The nanobody covered a patch of bacterial Cold shock protein 1 where the strands expose a cluster of aromatic side chains, bordered by an acidic stretch and a loop carrying methionine, arginine and proline. All structures and binding effects here are model predictions, so experiments might show something different.

Target sequence: MPNGIVLWFNTEKGYGFIKAKDGSEIFVRENAITSAGLRTLNEGQKVIFDIEMDKDPRGPSASNVVVQ

Starting nanobody: EVQLVESGGGVVQPGGSLRLSCAASGFTFSKHDMYWYRQAAGIERELIASISPGGIARYVDSVKGRFTISRDNSENTMYLQMNSLRAEDTGLYYCARLILTSPDDAPDDGGPIGYWGQGTLVTVSS

Numbering is sequential along each chain, with no antibody scheme, and both chains have an Arg58. Initially, the binder's CDR3 lay across target Trp8, Tyr15 and Phe17 and reached target Arg58. CDR1 and CDR2 met target Asp22, Ser24 and Glu25, while framework residues covered target Met53 and Pro60. Each variant was compared with the parent sequence, meaning the best design at that point.

## Arg58Phe and Tyr59Leu

Arg58Phe with Tyr59Leu, in CDR2, appeared to impair predicted binding severely. Binder Arg58 had formed a salt bridge with target Asp22, hydrogen-bonded to Ser24 and rested against Ile51 and Met53, whereas binder Tyr59 only grazed Met53. The variant could not be placed reliably, but losing the arginine is the likelier cause.

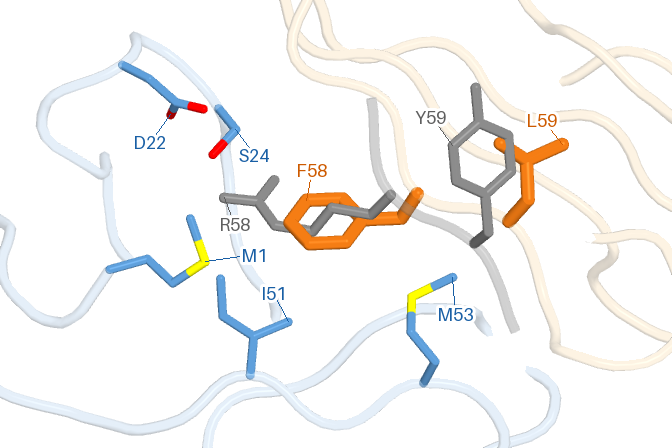
Arg58Phe and Tyr59Leu, with old side chains gray and new ones orange, near target Asp22, Ser24, Ile51 and Met53 in blue. These views use one predicted model apiece and draw its polar contacts as dashes; the description keeps to bonds found in a majority of the models.

## Ile56Val and Thr101Val

With Ile56Val and Thr101Val in place, the nanobody was predicted to outbind the parent sequence. In CDR2, Val56 still touched target Asp22. In CDR3, Val101 kept the backbone hydrogen bond to target Trp8 and added packing against it. Trading a hydroxyl for a methyl plausibly suited the indole ring, although neither mutation was tested alone. Both were carried forward.

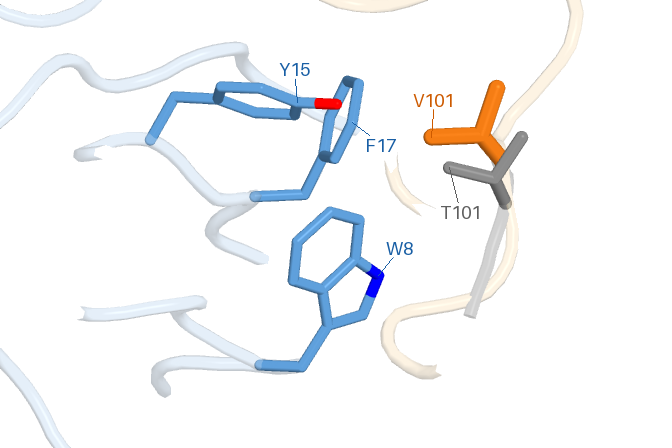
Thr101Val beside target Trp8, Tyr15 and Phe17.

## Asp108Tyr and Gly110Trp

The Asp108Tyr and Gly110Trp variant was expected to bind less tightly than the parent sequence. In CDR3, Trp110 gained contact with target Tyr15, Phe17, Phe27 and Arg58, but Tyr108 merely leaned on target Glu12 and Lys13, where aspartate had formed a salt bridge with the lysine. The added packing may not have repaid the lost charge pair.

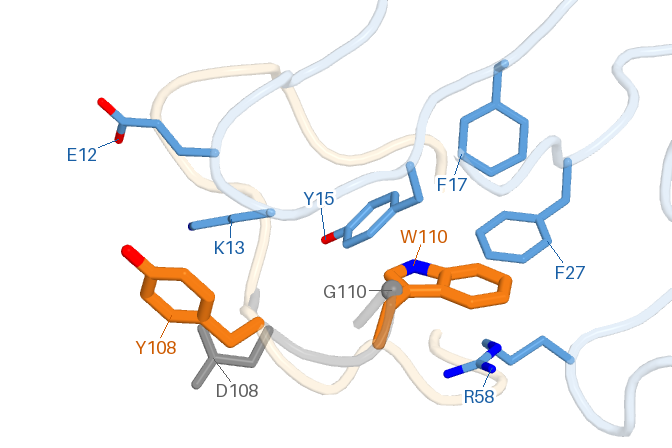
Asp108Tyr and Gly110Trp with target Glu12, Lys13, Tyr15, Phe17, Phe27 and Arg58.

## Tyr35Val

For the Tyr35Val variant, computed binding strength fell. This CDR1 tyrosine had rested on target Pro60, a favorable pairing of rings. Valine, probably too short to reach, made no lasting contact.

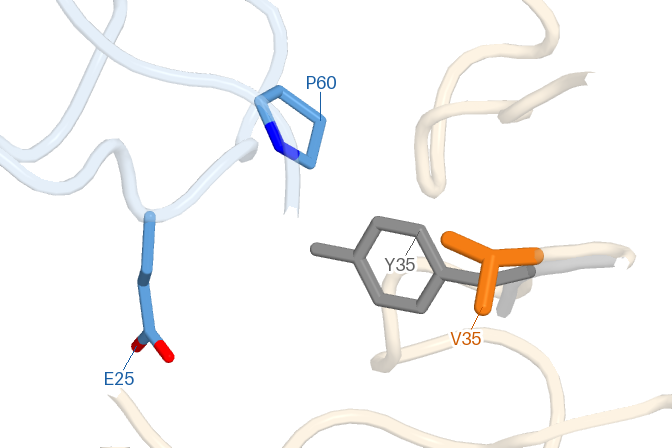
Tyr35Val near target Glu25 and Pro60.

## Asp33Ser and Ile113Pro

The prediction for Asp33Ser with Ile113Pro was a loss of affinity. In CDR1, Ser33 removed a negative charge near target Glu25 and hydrogen-bonded to that residue, but gave up aspartate's contacts with target Ser24. In CDR3, Pro113 lost isoleucine's packing against target Arg58. Either loss could have outweighed the eased repulsion.

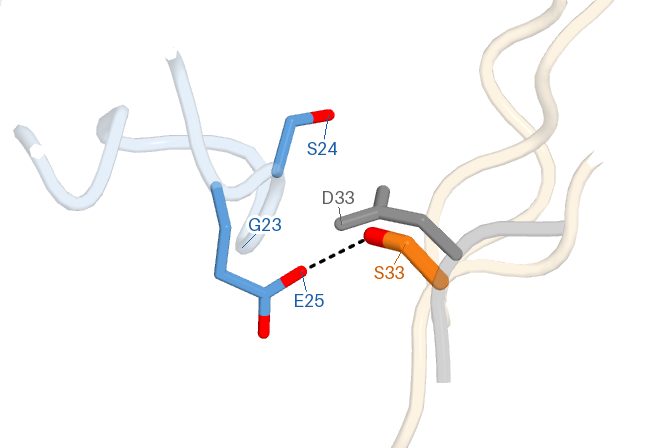
Asp33Ser beside target Gly23, Ser24 and Glu25.

## Ala106Leu

In the Ala106Leu variant, the modelled interaction was weakened. This CDR3 position still touched target Trp8 and Tyr15 and gained a backbone hydrogen bond to Lys13. However, binder Val101 lost its packing against Trp8, and binder Asp33 its hydrogen bond to target Ser24, suggesting that the bulkier residue shifted the fit.

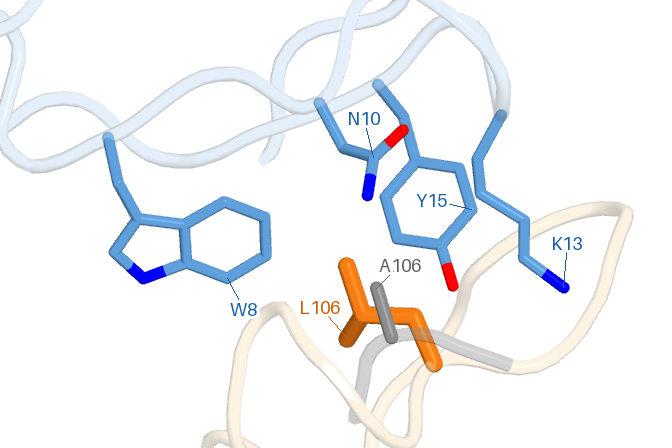
Ala106Leu with target Trp8, Asn10, Lys13 and Tyr15.

## Asp109Glu

Asp109Glu appeared to impair predicted binding. The CDR3 aspartate had only brushed target Tyr15, Arg29 and Arg58. Glutamate made a backbone hydrogen bond to target Arg58, and binder Leu100 gained contact with target Trp8, so the contacts do not explain the decline.

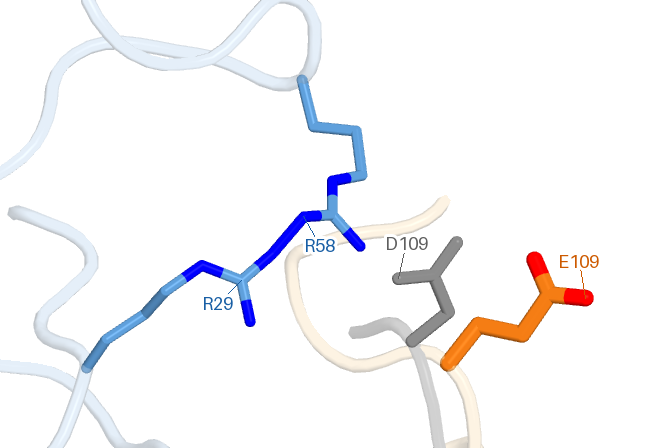
Asp109Glu near target Arg29 and Arg58.

## Arg58Trp and Ile113Val

With Arg58Trp and Ile113Val in place, the binder was predicted to fall far short of the parent sequence. No dependable bound arrangement emerged. Tryptophan cannot reproduce the salt bridge to target Asp22, though shortening binder Ile113, which had touched target Arg58, may also have mattered.

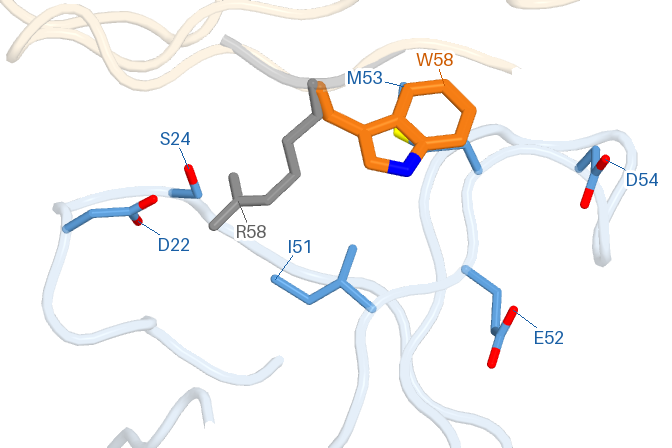
Arg58Trp laid onto the earlier design's pose, near target Asp22, Ser24, Ile51 and Met53.

## Tyr35Lys

The Tyr35Lys variant was expected to bind far less tightly than the parent sequence, and its position on the target was uncertain. A flexible, charged side chain was presumably a poor substitute for a ring against nonpolar target Pro60.

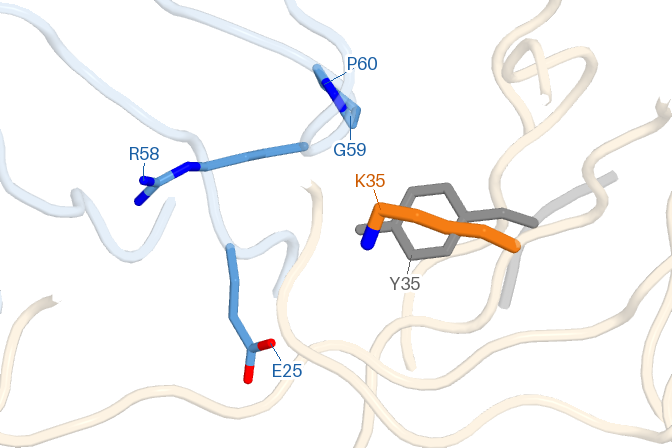
Tyr35Lys with target Glu25, Arg58, Gly59 and Pro60.

## Gly114Phe

For the Gly114Phe variant, predicted binding strength grew. This CDR3 glycine had made no stable contact, and phenylalanine only skimmed target Arg58. Elsewhere, binder Leu98 gained packing against target Phe17 and binder Val60 against target Asp54, so the benefit may have been indirect. It came despite binder Val101 losing its packing on target Trp8 and binder Asp61 approaching the like-charged Asp54. The mutation was kept.

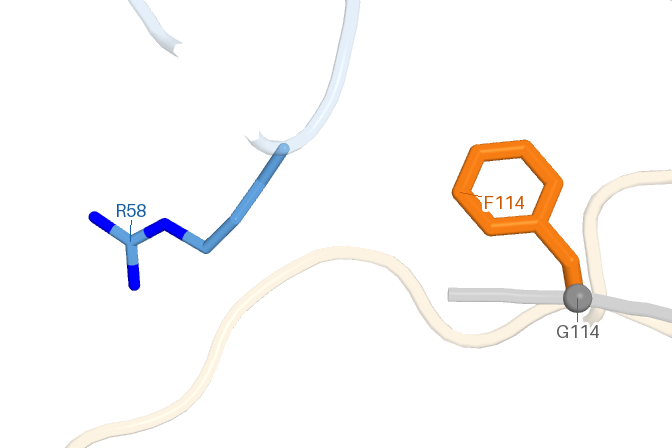
Gly114Phe beside target Arg58.

## Asp104Thr

For Asp104Thr, the prediction was essentially unchanged affinity. Both residues made only glancing contact with target Lys13, consistent with a peripheral CDR3 position. The parent sequence retained aspartate.

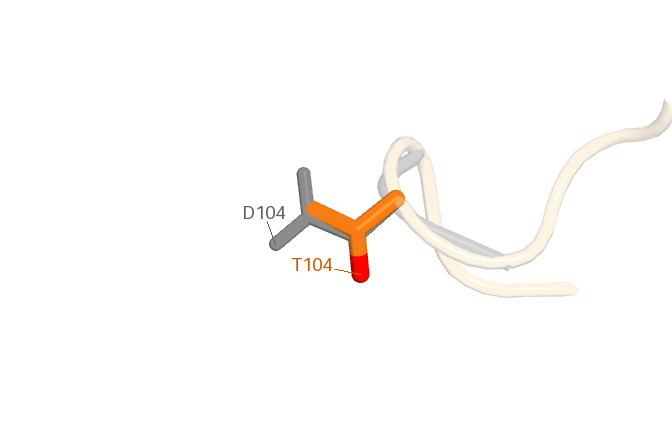
Asp104Thr, with no target residue close enough to be drawn.

## Leu98Tyr and Ile113Glu

In the Leu98Tyr and Ile113Glu variant, the modelled interaction was greatly strengthened. In CDR3, Leu98 had touched target Phe17 and Glu25; tyrosine kept the Phe17 contact and hydrogen-bonded to the backbone of target Arg58. Glu113 lightly touched that arginine, where isoleucine had by then lost steady contact, and may have offered some charge attraction.

Binder framework Tyr37 also exchanged its hydrogen bond to the backbone of target Arg58 for bonds to the backbones of Pro57 and Gly59. A better grip on this loop could explain the gain, but the credit cannot be divided between the mutations. Both were carried forward.

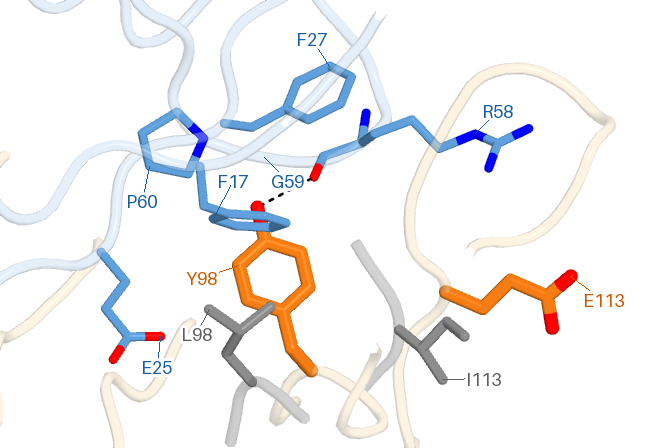
Leu98Tyr and Ile113Glu with target Phe17, Glu25, Phe27, Arg58, Gly59 and Pro60.

## Arg58Gly and Tyr59Arg

Arg58Gly with Tyr59Arg appeared to reduce computed binding. Glycine lost the polar bonds to target Asp22 and Ser24 and nearly all the packing. Arg59, like the tyrosine, just grazed target Met53, so an arginine one position along did not restore those contacts.

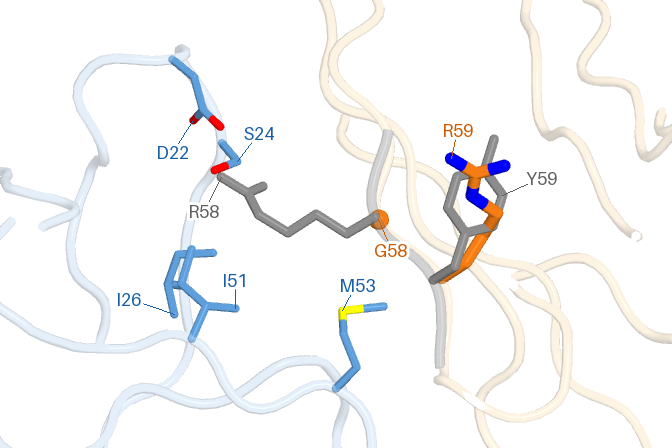
Arg58Gly and Tyr59Arg near target Asp22, Ser24, Ile51 and Met53.

## Val101Thr and Phe114Leu

With Val101Thr and Phe114Leu in place, the binder was predicted to underperform the parent sequence. There, Val101 had again packed against target Trp8, and Phe114 against target Arg58. Threonine lost the former contact and leucine barely kept the latter, so either could have contributed.

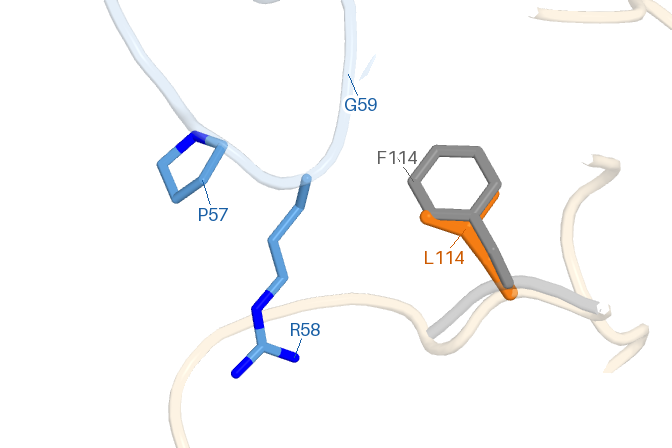
Phe114Leu beside target Pro57, Arg58 and Gly59.

## Arg58Met and Ala106Trp

The Arg58Met and Ala106Trp variant was expected to bind more weakly than the parent sequence. Methionine lay against target Ile51, Met53 and Pro60 but lacked the bonds to Asp22 and Ser24. Trp106 added contact with target Phe17, while binder Val101, Pro103 and Asp109 lost contacts with target Trp8, Asn10 and Arg58, respectively. Lost charge pairing and a crowded CDR3 are both plausible causes.

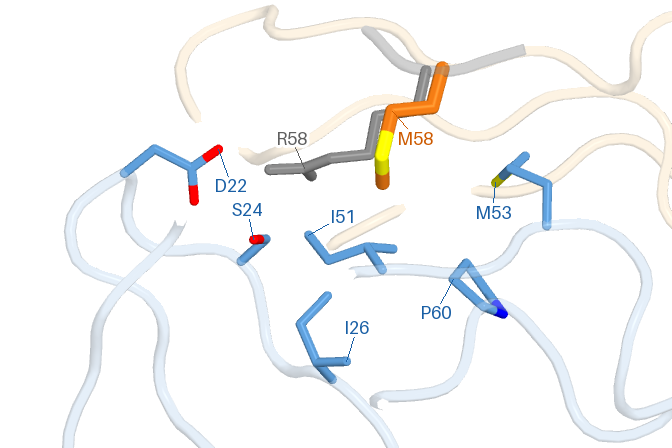
Arg58Met with target Asp22, Ser24, Ile51, Met53 and Pro60.

## Gly111Tyr and Pro112Phe

For the Gly111Tyr and Pro112Phe variant, predicted binding strength dropped sharply. Both original CDR3 residues had made backbone hydrogen bonds to target Arg58, with the proline nestled among target Tyr15, Phe17, Phe27 and Arg58. Tyr111 still touched that arginine and Phe112 met target Trp8, Tyr15 and Phe17, but the hydrogen bonds disappeared. Glycine and proline probably supported a loop shape that the aromatics could not.

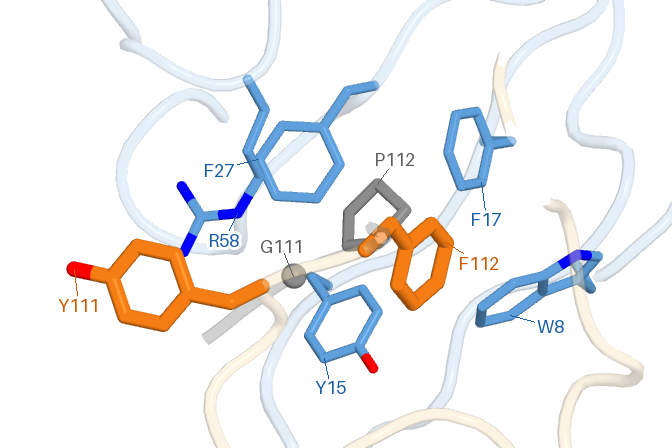
Gly111Tyr and Pro112Phe with target Trp8, Tyr15, Phe17, Phe27 and Arg58.

## What the predictions favored

The best design carried Ile56Val, Leu98Tyr, Thr101Val, Ile113Glu and Gly114Phe. It had a confidently modelled interface and was predicted to bind far better than the starting nanobody.

Final sequence: EVQLVESGGGVVQPGGSLRLSCAASGFTFSKHDMYWYRQAAGIERELIASISPGGVARYVDSVKGRFTISRDNSENTMYLQMNSLRAEDTGLYYCARYILVSPDDAPDDGGPEFYWGQGTLVTVSS

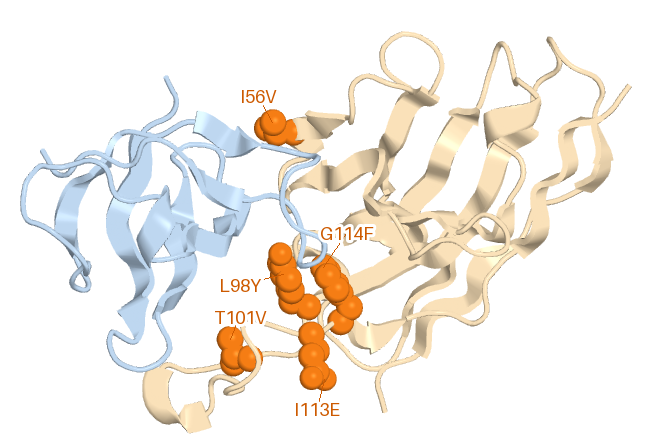
The final complex, with the target pale blue, the binder pale orange and side chains that differ from the start as orange spheres.

The predictions favored arginine at binder position 58, where it could pair with target Asp22 while packing against Ile51 and Met53. Every replacement fared worse, although each came with a second mutation. Around the target's Pro57 to Pro60 loop, they favored aromatics: binder Tyr35 and Phe114 for packing, and Tyr37 and Tyr98 for hydrogen bonds to the backbone.

Over the target's aromatic cluster, the preferred binder residues were compact and nonpolar, namely Val101, Ala106 and Pro112, with Gly111 alongside and Asp108 facing target Lys13. The changes to avoid were removing the ring at binder position 35, lengthening Asp109, and adding bulk at 106 or 110 to 112. Variants with that extra bulk made new contacts but lost existing ones, and were predicted to bind less well.